Substitutions in a nanobody against a Gimesia RNA polymerase alpha domain protein

The target is a DNA-directed RNA polymerase subunit alpha C-terminal domain-containing protein from Gimesia.

Target sequence: MTESDRRLKNSRETALANSGMSVRTVNYLKEHKVHTIGDLVKLKQEDLLSIPNFGEQTLQECIDLFDRLKVPNPGWEIVTKKNNKKTKS

Starting nanobody, numbered sequentially along the chain: QVQLVESGGGLVQPGGSLRLSCAASGFTFGILAMGWYRQAPGKQRELVARFVSDDYSYYADSVKGRFTISGDNAKNTVYLQMNSLKPEDTAVYYCNAPLNRPGSRGGTEDYWGQGTQVTVSS

Predicted complex (target, then binder):
Amino acid sequence: MTESDRRLKNSRETALANSGMSVRTVNYLKEHKVHTIGDLVKLKQEDLLSIPNFGEQTLQECIDLFDRLKVPNPGWEIVTKKNNKKTKS
Amino acid sequence: QVQLVESGGGLVQPGGSLRLSCAASGFTFGILAMGWYRQAPGKQRELVARFVSDDYSYYADSVKGRFTISGDNAKNTVYLQMNSLKPEDTAVYYCNAPLNRPGSRGGTEDYWGQGTQVTVSS
Repeated sequence: MTESDRRLKNSRETALANSGMSVRTVNYLKEHKVHTIGDLVKLKQEDLLSIPNFGEQTLQECIDLFDRLKVPNPGWEIVTKKNNKKTKS
Repeated sequence: QVQLVESGGGLVQPGGSLRLSCAASGFTFGILAMGWYRQAPGKQRELVARFVSDDYSYYADSVKGRFTISGDNAKNTVYLQMNSLKPEDTAVYYCNAPLNRPGSRGGTEDYWGQGTQVTVSS
């Protein structure tokens, strides 16, 4: 197996690492047993935000990944909340 | 340059099966994110299935359970197995390879095949 063949195999097997997400975000995902796109797609937004150091920026990277892959994301979104609590009755 | 060649379309009766192939040639780094779109007359082109990775494939709701996308990296080829075909599946099917790869400058153009006709009619 050549070095070129080894790099190709590793790229295919570690799709998150070649996804355009930051190495830091990929490492946070790996530390929580999310190694592949198949692992990632199963997570709800609240699952992702429960990962230490995951916030809006890291969630946005996941959303951007699916946009680059040209498939719908699993329902993740960044919500900017504006609440007028005095008008709710 | 990348060239996508589809094959496997044809005329089939409702309930029948077809297998589409899309072979990529030229510059490729594998079959990641290759997919199939379809366009029926008078309708917008729609995503049918995408081979996102070895462990995730996307399917439109209208084809889930009936269509299966798979890939063969050694041949730079993706396949679309279409079972339980319905008249509503009649369309030109296009293979697609997105240019926007991770870490590259964002390309504004995808690669597309010429299309292959699938006709489901009694």

All structures here are computed, and every effect on binding is a prediction drawn from them rather than a measurement.

The first mutant changes Tyr58 to Phe in the nanobody's CDR2, and it comes out behind the starting design, our initial reference, in the prediction. Either ring rests against the target's Val71 and Pro72. Without the hydroxyl, however, the pose shifts and the binder's Ser53 loses touch with the target's Ile37. The ring's own contacts do not explain the decline.

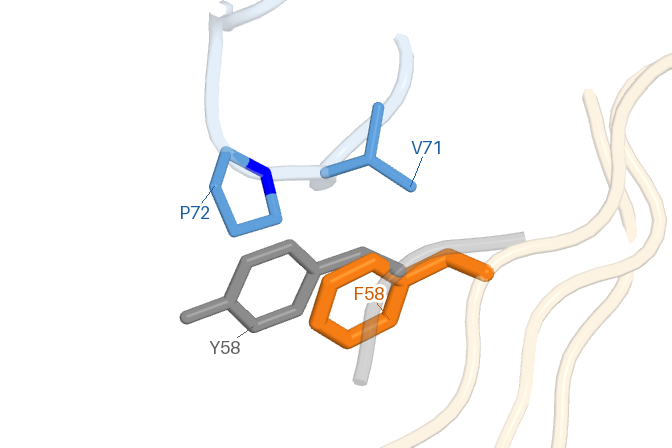
Tyr58 to Phe, with the old side chain in gray, the new one in orange and the target's Val71 and Pro72 in blue. These views use one predicted model apiece and draw its polar contacts as dashes; the text goes by what most predictions agree on, which may be fewer bonds.

With Asp55 to Asn, also in CDR2, the modelled interface deteriorates. Asp55 hydrogen bonds to the target's Thr36 and the backbone of Gly38, but lies near the like charge of Asp39. Asn removes that repulsion and keeps the hydrogen bonds, yet it stops packing against Thr36. As the nanobody shifts, its Val52 leaves the target's Val71 and its Ser53 leaves Ile37, losses that may outweigh any electrostatic relief.

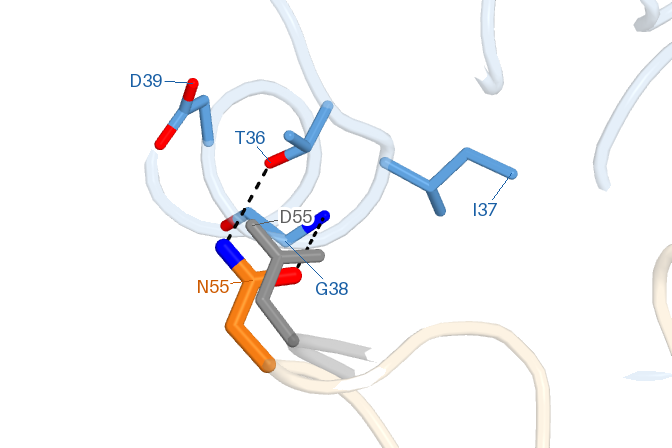
Asp55 to Asn beside the target's Thr36, Ile37, Gly38 and Asp39.

Changing Pro98 to Tyr in CDR3 gives a mutant predicted to score far below the reference. The compact proline lies against the target's Lys70, whereas the tyrosine version finds no reliable placement on the target. A large aromatic group may fit poorly here, and the loop also loses proline's backbone rigidity.

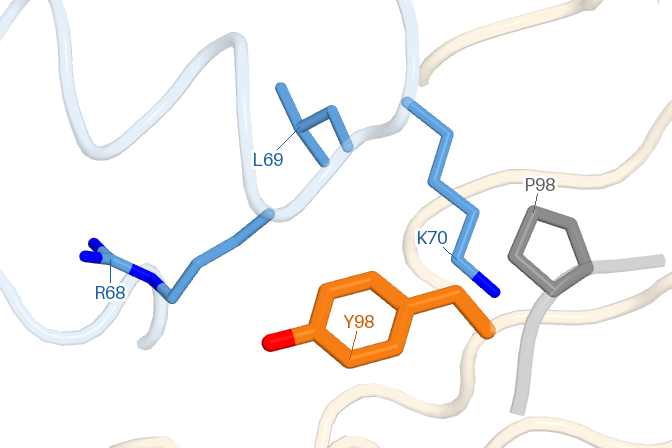
Pro98 to Tyr with the target's Arg68, Leu69 and Lys70.

Ile31 to Phe, in CDR1, improves the modelled interface. Neither side chain makes a lasting contact with the target, and the binder's Ser53 actually gives up its contact with Ile37, so the contacts leave the gain unexplained. An indirect effect on how the loop sits is possible. Phe31 is carried forward in the new reference.

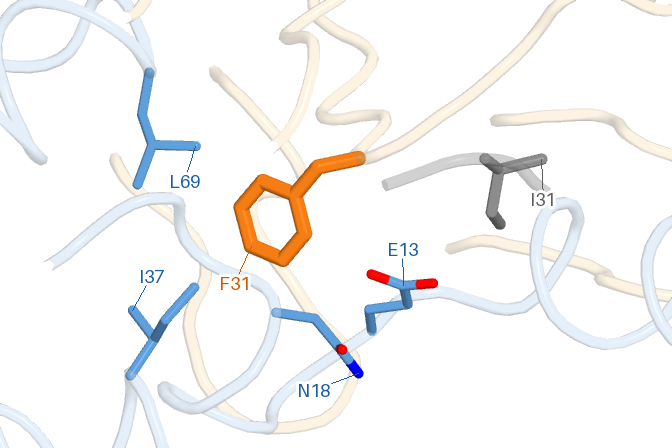
Ile31 to Phe, with the old binder laid onto the new pose near the target's Glu13, Asn18, Ile37 and Leu69.

On this Phe31 background, Pro98 to Tyr comes out far behind in the prediction. This time there is a pose to inspect: Tyr reaches the target's Arg68 and Leu69 in place of proline's partner, Lys70. The binder shifts, its Arg50 loses a hydrogen bond to the Lys70 backbone, and its Leu47 and Val52 come away from Val71. The ring appears to gain its contacts at the expense of more useful ones.

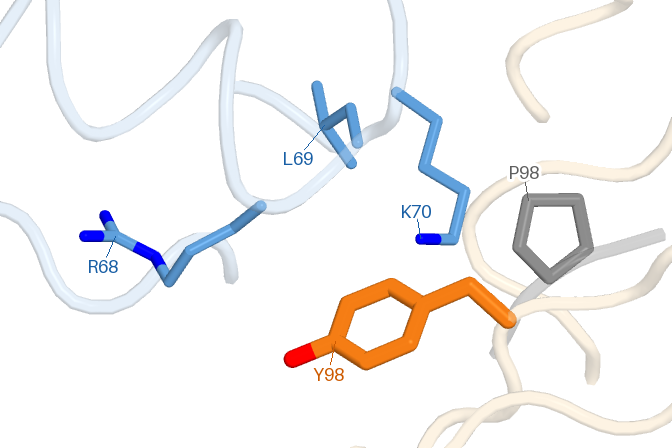
Pro98 to Tyr in the Phe31 design, alongside the target's Arg68, Leu69 and Lys70.

The modelled interface deteriorates when CDR2's Ser53 is changed to Lys. In the current reference the small serine sits against the target's Thr14, while the long, charged lysine only grazes Ala15. The pose moves, bringing the binder's Leu32 and Ala33 onto Leu69 and sliding its Leu47 from Val71 to Pro72. The binder's Arg50 also loses Val71 and its Val52 loses Leu69, apparently a poor exchange overall.

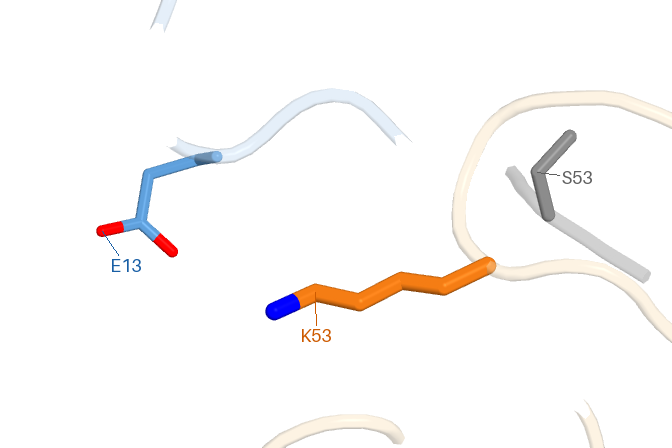
Ser53 to Lys, with the old binder laid onto the new pose and the target's Glu13 shown.

Arg50 to Gln, in CDR2, falls far behind the reference in the prediction. Arginine hydrogen bonds to the backbone of the target's Leu69 and Lys70 and lies along Lys70 and Val71. Gln can also donate hydrogen bonds, but it is shorter and neutral, and the mutant has no dependable pose. Reaching that backbone may take arginine's length and guanidinium group.

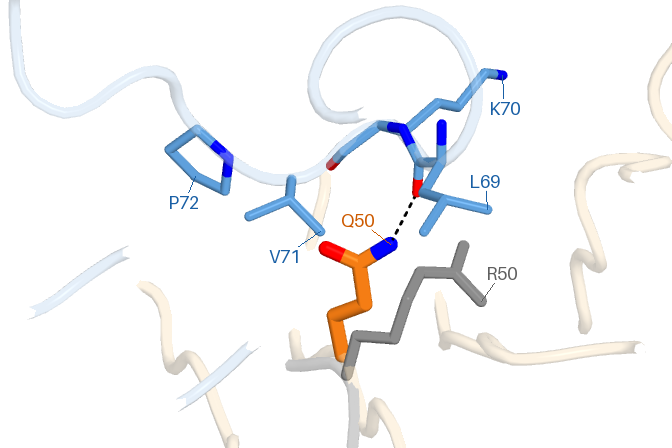
Arg50 to Gln next to the target's Leu69, Lys70, Val71 and Pro72.

Substituting Tyr56 to Gln in CDR2 makes the modelled interface deteriorate sharply. The tyrosine covers Ile37 and Val41, hydrophobic side chains on a target helix. With Gln the complex cannot be placed with confidence, probably because a flexible polar amide is a poor cover for this greasy patch.

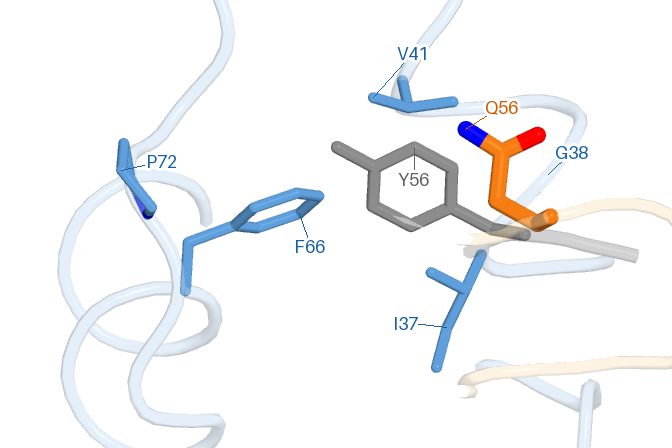
Tyr56 to Gln, laid onto the earlier design's pose beside the target's Ile37, Gly38, Val41, Phe66 and Pro72.

The Arg50 to Met mutant scores far below the reference in the prediction, and its pose is uncertain. Met could in principle mimic the hydrocarbon stretch of arginine that touches the target's Lys70 and Val71, but its side chain cannot donate hydrogen bonds. Together with the Gln result, this suggests that neither packing alone nor a shorter donor is enough.

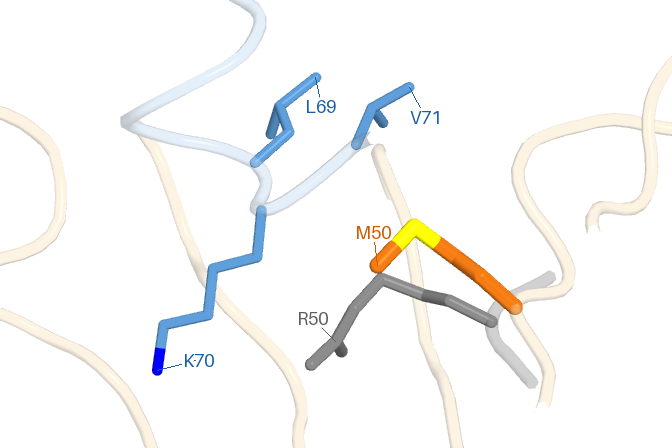
Arg50 to Met with the target's Leu69, Lys70 and Val71.

With Ala33 to Leu in CDR1, the design comes out ahead in the prediction. Alanine's methyl group only brushes the target's Leu69, whereas leucine packs against it, with some adjustment of the pose. The longer hydrophobic side chain probably fills space that was left open. Leu33 joins Phe31 in the reference.

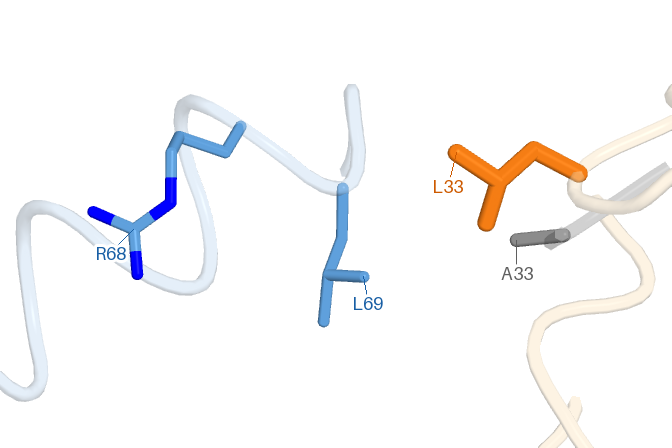
Ala33 to Leu facing the target's Arg68 and Leu69.

Thr108 to Ile, in CDR3, leaves the modelled interface far behind the new reference. Threonine has no persistent target contact. Isoleucine does reach the target's Leu69, but with the nanobody in a different pose, so the added hydrophobic contact seems to come at the cost of a better arrangement.

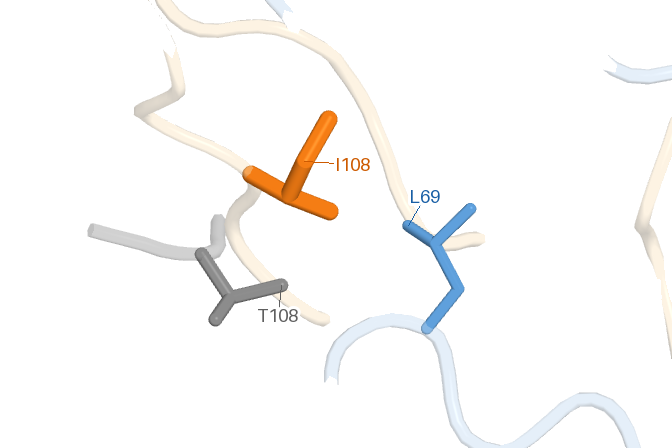
Thr108 to Ile, with the old binder laid onto the new pose at the target's Leu69.

For Asp55 to Tyr, the prediction is a steep deterioration. In the reference, aspartate still hydrogen bonds to the target's Thr36 and the backbone of Gly38, near the start of a helix. The tyrosine mutant settles into no convincing pose. A bulky ring is unlikely to reproduce this close polar fit, which even Asn matched less well.

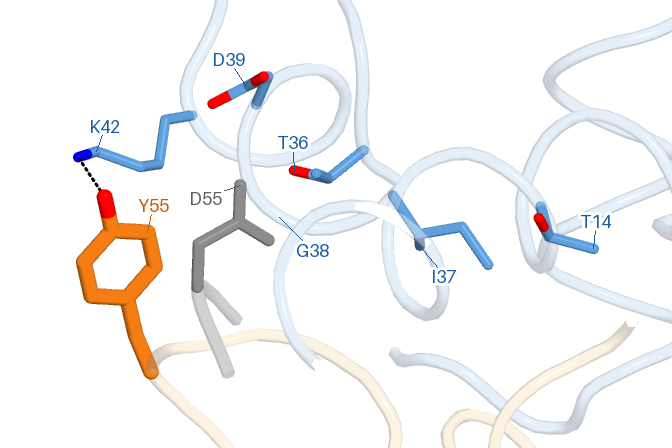
Asp55 to Tyr among the target's Thr14, Thr36, Ile37, Gly38, Asp39 and Lys42.

Tyr58 to Phe, now alongside Phe31 and Leu33, scores about level with the reference in the prediction. The pose shifts, but the ring stays on the target's Val71 and Pro72. The hydroxyl looks dispensable here, although the same substitution fell behind in the starting design. With nothing gained, Tyr58 stays.

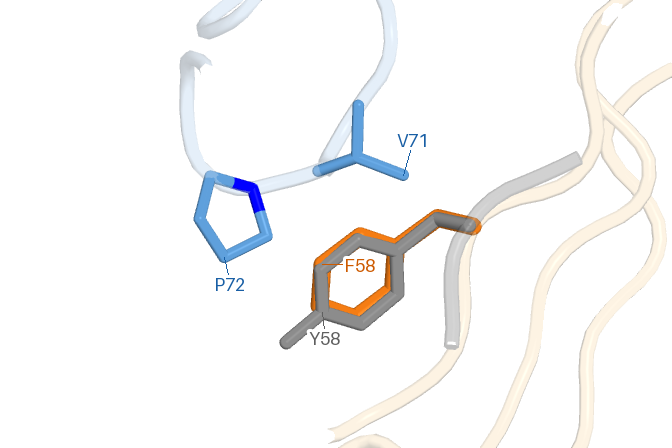
Tyr58 to Phe in the Phe31 and Leu33 design, with the target's Val71 and Pro72.

The modelled interface deteriorates greatly with Tyr56 to Arg, and no trustworthy pose emerges. Arginine is large, but it offers a flexible chain and a charge where the target's Ile37 and Val41 previously met a flat ring. As with Gln, the likely problem is the loss of a broad hydrophobic face.

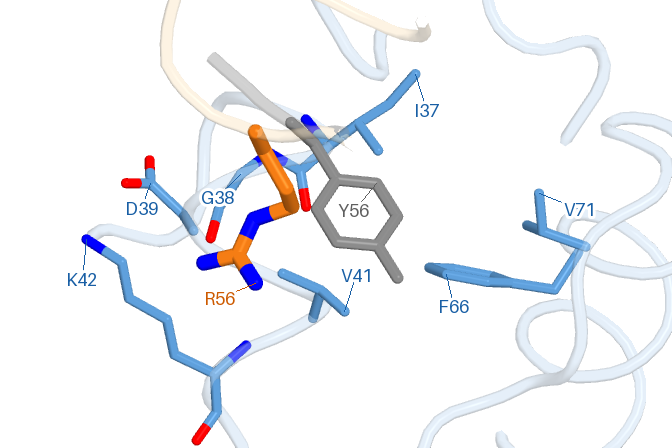
Tyr56 to Arg, laid onto the earlier design's pose near target residues including Ile37, Asp39, Val41 and Lys42.

Gly106 to Arg in CDR3 comes out far behind in the prediction. Neither residue holds a contact with the target, yet the pose shifts and Leu47, in the binder's framework, parts from the target's Val71. The contacts say little about so large a drop, though the loop may need backbone angles that glycine adopts most easily.

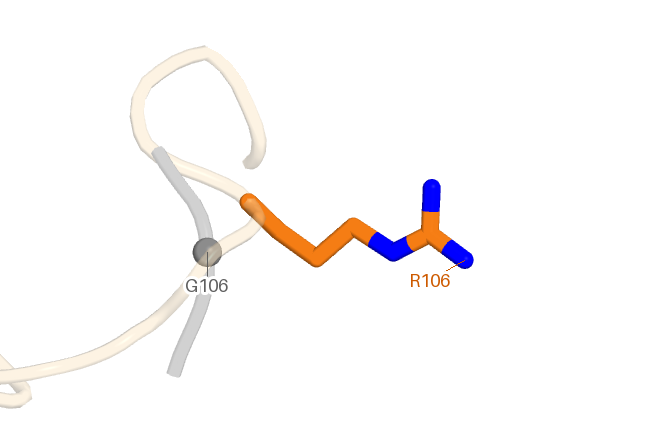
Gly106 to Arg, with the old binder laid onto the new pose and no target residue close enough to draw.

Shortening Leu33 to Val gives a mutant that scores below the reference in the prediction. Valine still meets the target's Leu69, but from a shifted pose. Since Ala also trails Leu at this position, leucine's extra reach probably makes the better fit.

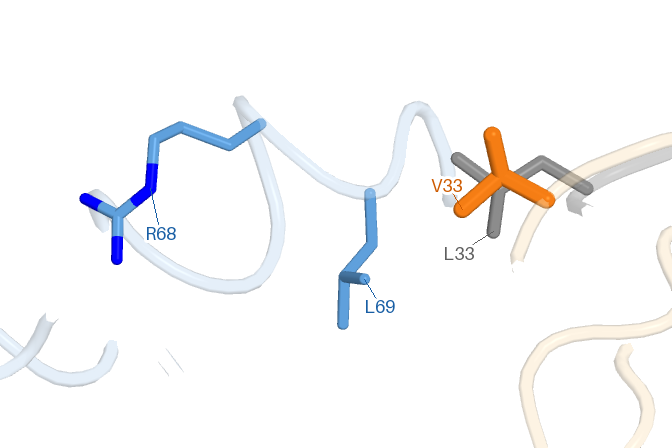
Leu33 to Val beside the target's Arg68 and Leu69.

When Arg50 is changed to His, the modelled interface deteriorates severely. In this reference, arginine hydrogen bonds to the target's Lys70 backbone and rests on Lys70 and Val71. Histidine is shorter, stiffer and mostly neutral, and like Gln and Met it yields no reliable pose. Arginine's combination of reach and hydrogen bonding seems hard to replace.

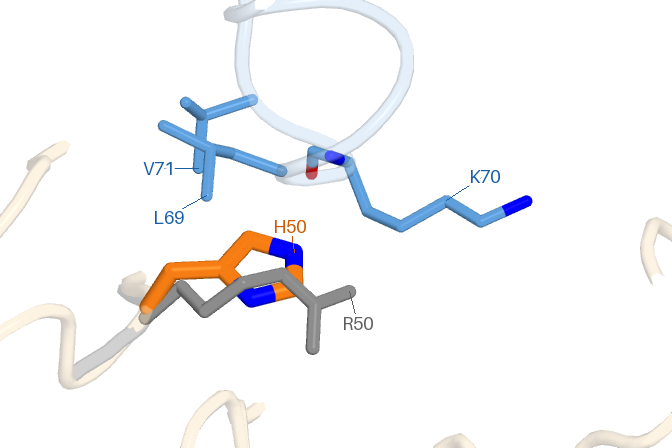
Arg50 to His, laid onto the earlier design's pose with the target's Leu69, Lys70 and Val71.

Tyr58 to Thr lands far below the reference in the prediction. Threonine keeps a hydroxyl but lacks the ring that covers the target's Val71 and Pro72, and the binder's placement becomes uncertain. Set beside the Phe mutants, this points to the ring as the more important part of tyrosine.

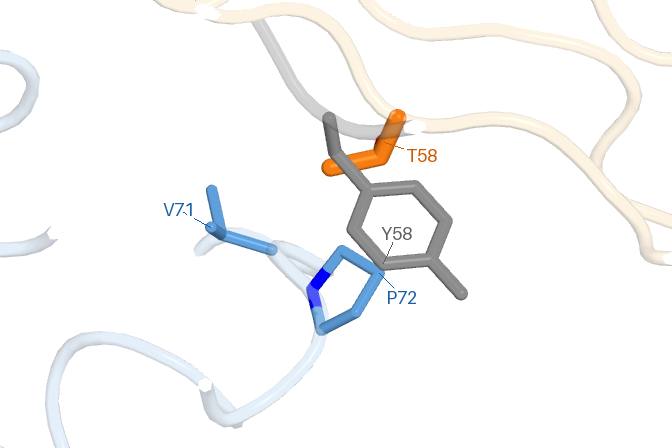
Tyr58 to Thr with the target's Val71 and Pro72.

The best design overall carries Ile31 to Phe and Ala33 to Leu. It comes out ahead of the starting nanobody in the prediction, and its interface is modelled with moderate confidence.

Final sequence: QVQLVESGGGLVQPGGSLRLSCAASGFTFGFLLMGWYRQAPGKQRELVARFVSDDYSYYADSVKGRFTISGDNAKNTVYLQMNSLKPEDTAVYYCNAPLNRPGSRGGTEDYWGQGTQVTVSS

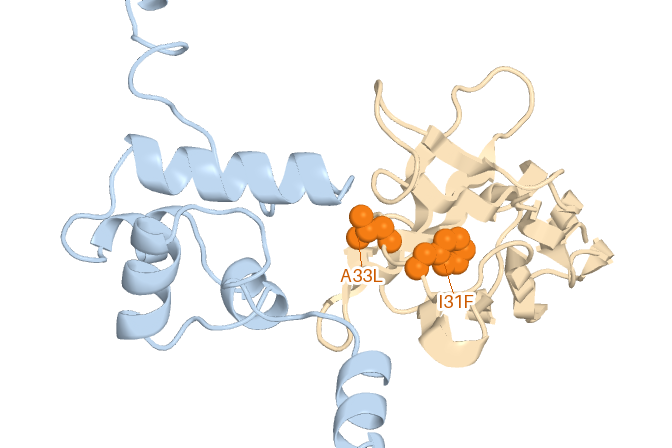
The whole final complex, with the target in pale blue, the binder in pale orange and the side chains that differ from the start as orange spheres.

On this target, the predictions favor a binder that covers the hydrophobic surface formed by Ile37, Val41, Leu69, Val71 and Pro72. On the nanobody, that means Tyr56 over Ile37 and Val41, an aromatic ring at 58 over Val71 and Pro72, and Leu rather than Ala or Val at 33 against Leu69. The binder's Val52 and Leu47 complete this packing, though neither was varied. Phe is preferred to Ile at 31, for reasons the contacts do not reveal.

The favored polar anchors are the binder's Arg50, reaching the target's Lys70 backbone, and its Asp55, bonding to Thr36 and the Gly38 backbone. Compact residues suit the edges, with the binder's Ser53 against Thr14 and its Pro98 against Lys70. The predictions argue against replacing either anchor, trading the rings at 56 and 58 for polar side chains, putting Lys at 53, or adding bulk at CDR3 positions 98, 106 and 108, even where it makes a new contact.